Designing a minibinder for a thioredoxin domain-containing protein from Cellvibrionales

Target sequence: MRKLSTYPMKTFVAFLLCALFSVGVQSDPTTKQDAIAAPEFSLPAIANAEGVISLANYKGSVTYLDFWASWCGPCRLSLPALDEIYQELAPMGLKVMAVSVDVVEEDAWDFLARYPVTYPVTIDTEGNVPKAYAVNGMPSGYLIDREGRVRAVHVGFKRGDEDALRAEILQLLEE

Starting minibinder: QSEREILNSLAKRAEELAMEEGDDDEGFWTFEEMIERMKKLEDKFTPEEREAFEKFVEEYKKNLKQ

All the structures and binding effects described here are predicted by computation, and none has been measured.

1. How would you characterise the impact of M19E, in the binder's first helix, on the bound state? Prediction: The bound state is essentially unaltered. The mutation trades a hydrophobic methionine for a negatively charged glutamate, but neither the starting design nor the variant settles convincingly on the target. With no contacts to compare, the starting design remains the current lead.

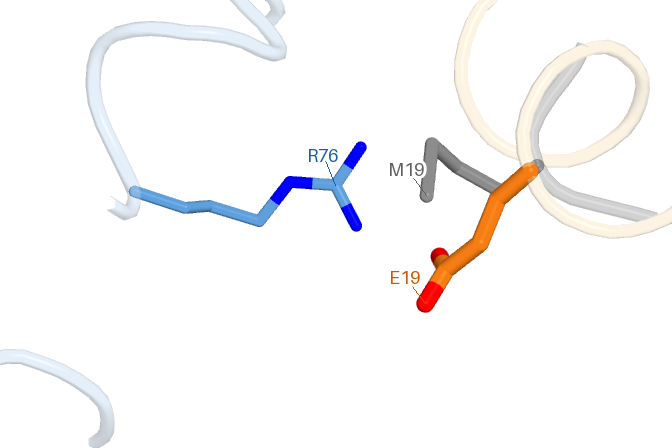
M19E near the target's Arg76, with the old side chain in gray, the new one in orange and target residues in blue. Each close-up shows one of several predicted models, with close polar atoms joined by dashes; the description keeps to bonds found in a majority of the models.

2. How would S2T, at the binder's N-terminus, change the interaction with the target? Prediction: It likely wouldn't change it. Threonine keeps the hydroxyl of Ser2 and adds a methyl group. The binder's placement stays uncertain, and the mutation is dropped.

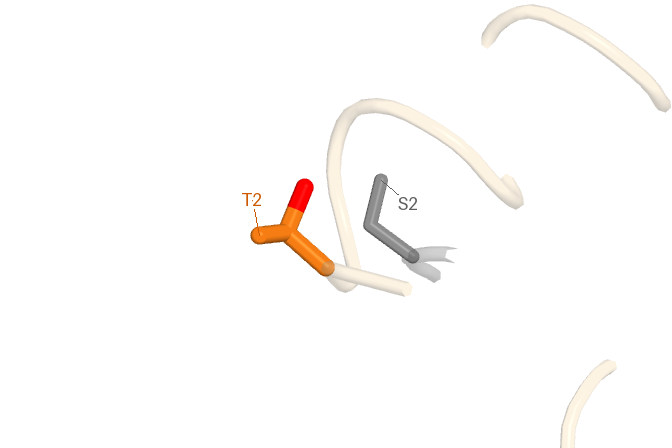
S2T, with no target residue near enough to be shown.

3. Is binding to the target diminished in the N8W variant? Prediction: No, it is about the same. A large aromatic side chain replaces a small amide in the first helix, yet no dependable binding arrangement emerges. Asn8 stays.

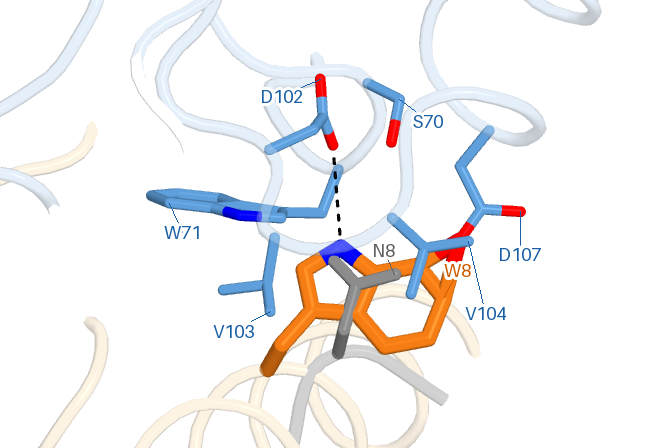
N8W beside the target's Trp71, Asp102, Val103, Val104 and Asp107.

4. How do K12R and F31Y together alter the interaction between the binder and the target? Prediction: They leave it much as it was. Arg12 preserves a positive charge in the first helix, and Tyr31 adds a hydroxyl to an aromatic ring in the second. The way the chains meet is still unresolved, and neither conservative mutation is kept.

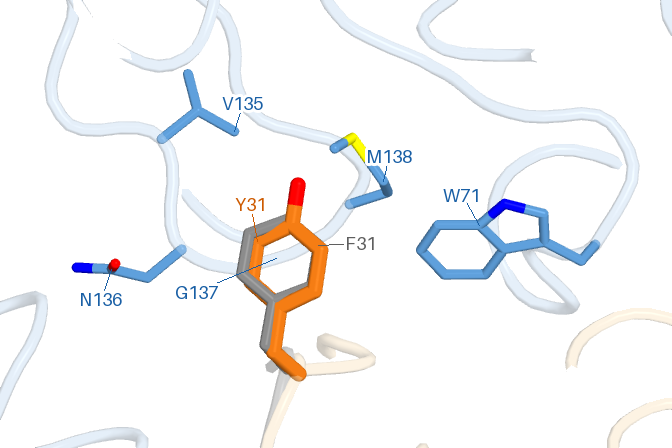
F31Y with the target's Trp71, Asn136, Gly137 and Met138.

5. What impact do E15S and F28V together have on the bound state? Prediction: The bound state is stabilised. The binder now takes up a well-defined position. Ser15, in its first helix, rests against the target's Trp71 and hydrogen-bonds to Arg76. Val28, in the loop that follows, lies against the target's Gly137, Val155 and Gly156. Both new side chains are smaller than the old ones, which may let the binder sit closer, though neither mutation can be credited separately. This variant becomes the current lead.

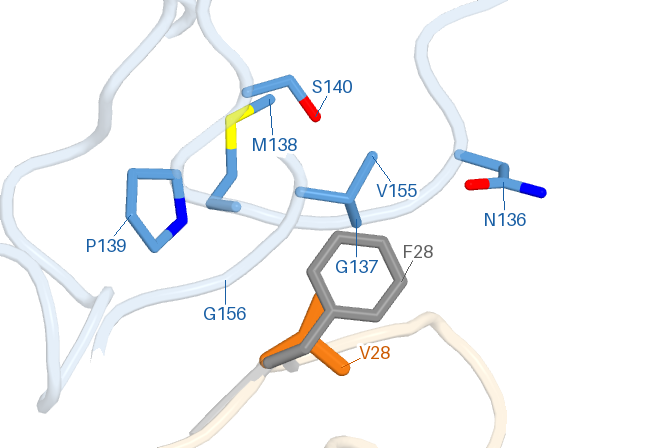
F28V among the target's Gly137, Met138, Pro139, Val155 and Gly156.

6. How would K12V change the interaction with the target? Prediction: It probably makes little difference. Lys12, in the first helix, lies against the target's Asp107 and forms a salt bridge with it. The short, uncharged valine only grazes Ser70, Trp71 and Asp107. The salt bridge thus seems dispensable, perhaps because an exposed ion pair gains little over being solvated by water. The current lead keeps Lys12.

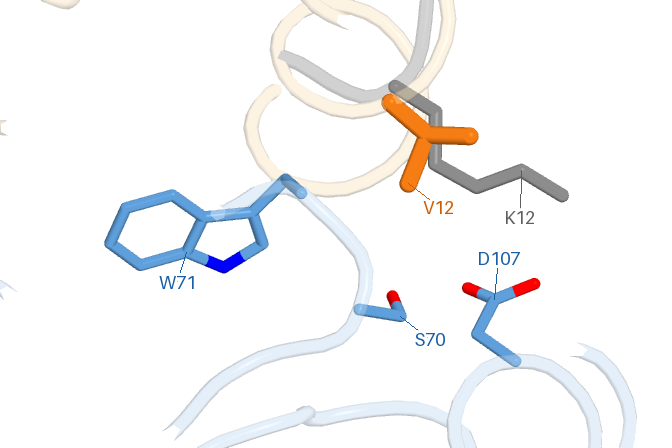
K12V facing the target's Ser70, Trp71 and Asp107.

7. Is binding to the target diminished in the N8Q variant? Prediction: No; it is greatly enhanced. The binder's Asn8 touches the target's Val103 and hydrogen-bonds to Asp107. Gln8 retains both interactions, adds hydrogen bonds to Asp102 and the backbone of Val103, and also nestles against Asp102 and Val104. An extra methylene apparently carries the same amide far enough to engage this target loop fully. Tryptophan offered size without an amide, although it was tried before the binder had a defined position. N8Q joins the current lead.

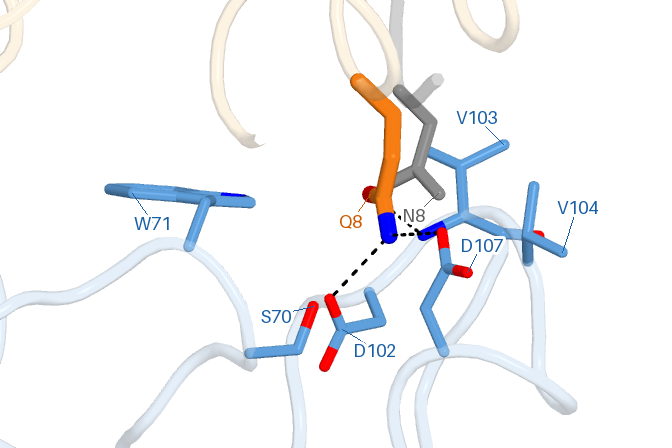
N8Q with the target's Asp102, Val103, Val104 and Asp107.

8. How does A11M alter the interaction between the binder and the target? Prediction: It leaves the interaction essentially unaltered. Ala11, in the first helix, already touches the target's Trp71. Methionine meets the same ring and finds no new partner, so its added length seems to buy nothing. Ala11 is retained.

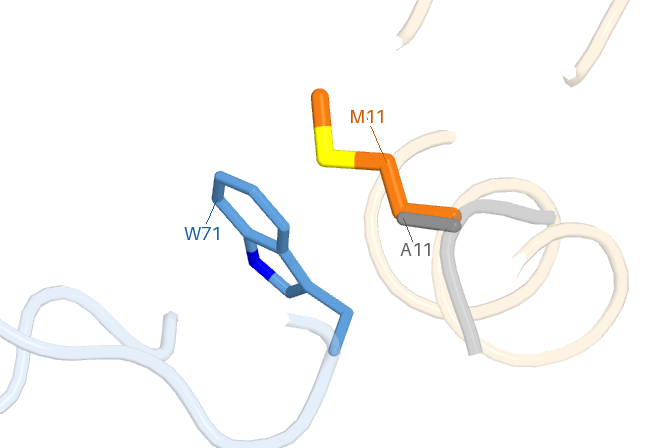
A11M against the target's Trp71.

9. How would you characterise the impact of E36Y on the bound state? Prediction: The bound state is about as stable as before. Glu36 sits in the binder's second helix and has no lasting contact with the target. Tyrosine makes none either, which probably explains why exchanging a charge for a ring matters so little. The mutation is set aside.

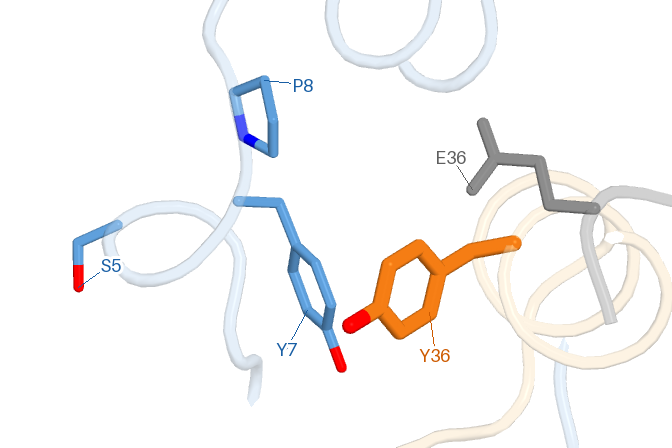
E36Y with the target's Ser5, Tyr7 and Pro8.

10. How would E36L change the interaction with the target? Prediction: It likely wouldn't change it. Leucine, like glutamate and tyrosine here, forms no persistent contact. Charged, aromatic and aliphatic side chains all fare alike, as one would expect outside the interface. Glu36 stays.

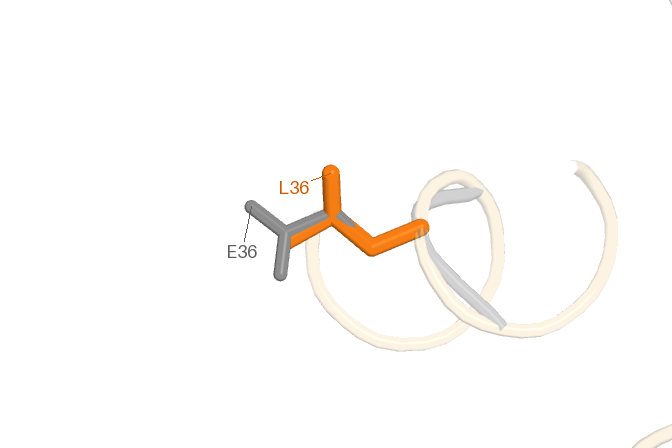
E36L, with the old binder superimposed on the new pose and no target residue within drawing range.

11. Is binding to the target diminished in the A11I variant? Prediction: No, it is undiminished, though no better. Isoleucine leans on the target's Trp71, as alanine does. Elsewhere, the binder's Val28 picks up contact with the target's Met138, and the binder's Phe31 with Trp71 and Met138. These additions bring no clear benefit, so more contact need not mean a better design. The current lead keeps Ala11.

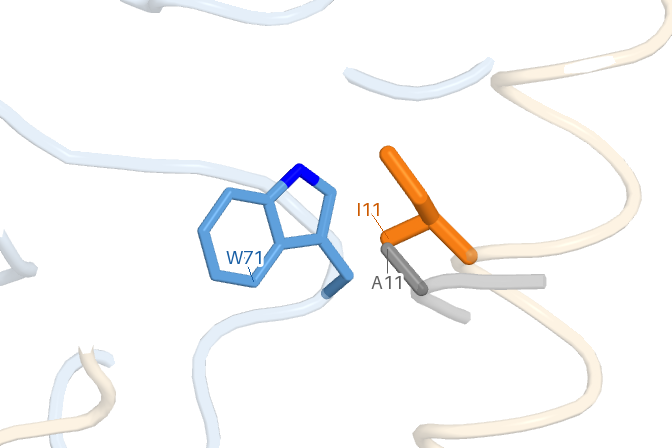
A11I next to the target's Trp71.

12. How does M19E, now made in the current lead, alter the interaction between the binder and the target? Prediction: The interaction is enhanced. The binder's Met19 merely lies against the target's Arg76. Glu19 keeps that contact and forms salt bridges with both Arg76 and Arg114, so the gain plausibly comes from matching a positive patch with a negative charge. The same mutation did nothing for the starting design, which suggests that the charge helps only once the helix is held in place. M19E is carried forward.

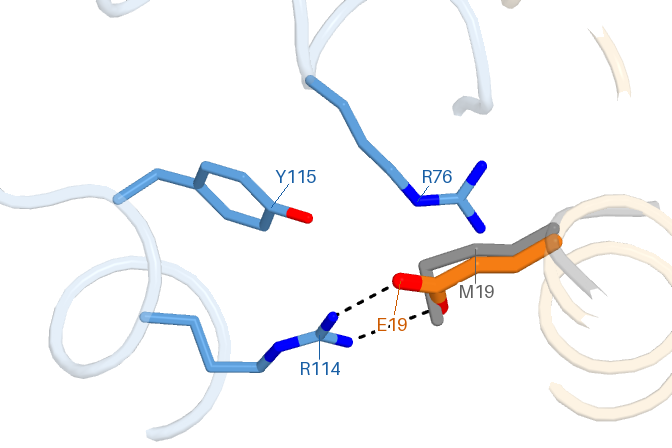
M19E with the target's Arg76, Arg114 and Tyr115, the old binder being superimposed on the new pose.

13. What is the impact of W29Y on the bound state? Prediction: The bound state is strongly destabilised. Trp29, in the binder's loop, spreads across the target's Trp71, Cys72, Gly73 and Pro74, while its backbone hydrogen-bonds to that of Met138. Tyrosine keeps the backbone bond, still meets Trp71 and Pro74 and now leans on Met138, but loses Cys72 and Gly73. Its smaller ring probably cannot cover the surface as the indole does. The binder's Glu19 also loses its salt bridge to Arg114, and its Asp24 a backbone hydrogen bond to Arg159. New contacts with the target's Arg159, a salt bridge from Asp24 and packing from Glu26, do not compensate. Trp29 stays.

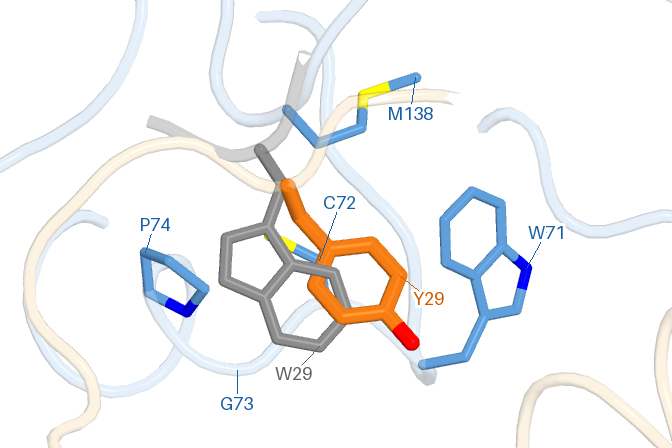
W29Y against the target's Trp71, Cys72, Gly73, Pro74 and Met138.

14. How would E59K change the interaction with the target? Prediction: It would weaken it. The mutation reverses a charge in the binder's third helix, where neither glutamate nor lysine holds any stable contact with the target. The hydrogen bond from the backbone of the binder's Asp24 to the target's Arg159 disappears, but local contacts offer no explanation. The variant is discarded.

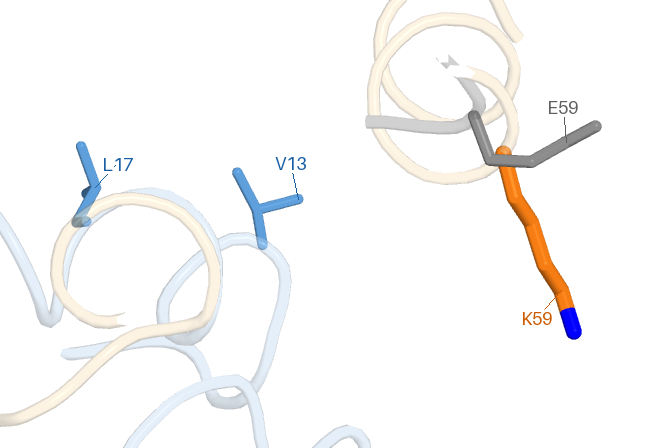
E59K with the target's Val13 and Leu17.

15. Is binding to the target diminished in the E59I variant? Prediction: Yes, diminished. Isoleucine also stays out of regular contact with the target, and the binder's Glu26 gains packing against Arg159, so the contacts again leave the loss unexplained. Both replacements remove a negative charge, hinting that Glu59 helps indirectly, through the binder's fold or overall charge. It remains in the current lead.

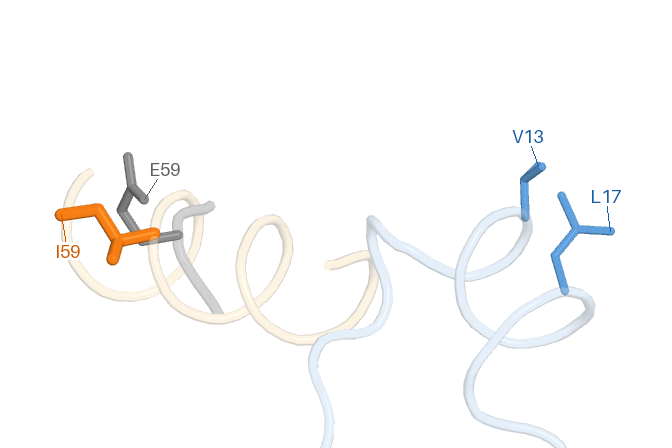
E59I with the target's Val13 and Leu17.

16. How does E5D alter the interaction between the binder and the target? Prediction: The interaction is diminished. Glu5, early in the first helix, rests on the target's Val104, whereas the shorter aspartate only brushes Val103 and Val104. The charge is the same, so lost reach or aspartate's poorer helix propensity may be responsible. The binder's loop shifts too. Its Asp25 leaves the target's Gly73 and trades a salt bridge with Arg76 for one with Arg159, while its Asp24 pairs with Arg76 and loses the backbone hydrogen bond to Arg159. Glu5 is kept.

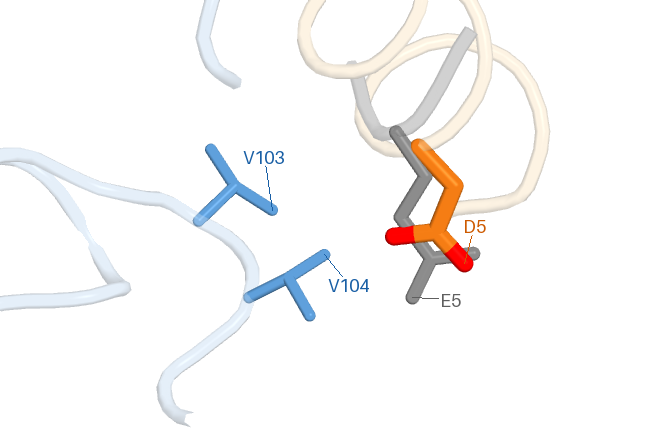
E5D beside the target's Val103 and Val104.

The best design overall is variant 12, which combines N8Q, E15S, M19E and F28V. It has a confidently modelled interface and is predicted to bind far better than the starting design.

Final sequence: QSEREILQSLAKRASELAEEEGDDDEGVWTFEEMIERMKKLEDKFTPEEREAFEKFVEEYKKNLKQ

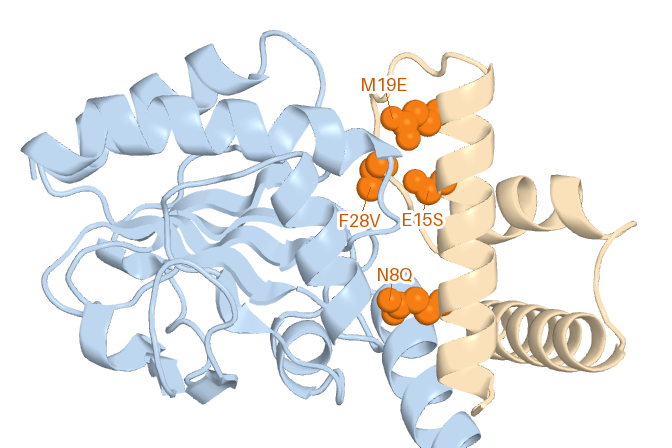
The whole final complex, with the target in pale blue, the binder in pale orange and the side chains that differ from the start as orange spheres.

What does this target want from a binder? The predictions favor a helix and a loop that meet around the target's Trp71, which is touched by the binder's Gln8, Ala11, Ser15, Trp29 and Met34. Along the helix, they favor a long amide at position 8 to bond with the target's Asp102, Asp107 and Val103 backbone, and glutamate at position 5 to reach Val104. An acid at position 19 suits the target's Arg76 and Arg114. The small Ser15 and Val28 are favored as a pair, their separate contributions unknown.

In the loop, the predictions favor tryptophan at position 29, covering the target's Trp71 through Pro74. The backbones of the binder's Gly27 and Trp29 hydrogen-bond to those of the target's Phe157 and Met138, and the binder's Asp25 and Glu26 form salt bridges with the target's Arg76 and Arg159, respectively. Positions 25 to 27 were never varied, so their roles rest on the modelled structure alone.

The changes to avoid are shrinking the binder's Trp29 to tyrosine, shortening Glu5 to aspartate, and replacing Glu59 with lysine or isoleucine, even though Glu59 lies outside the interface. Extra bulk at position 11 and hydrophobic residues at position 36 bring no predicted gain, while giving up the salt bridge at position 12 costs little.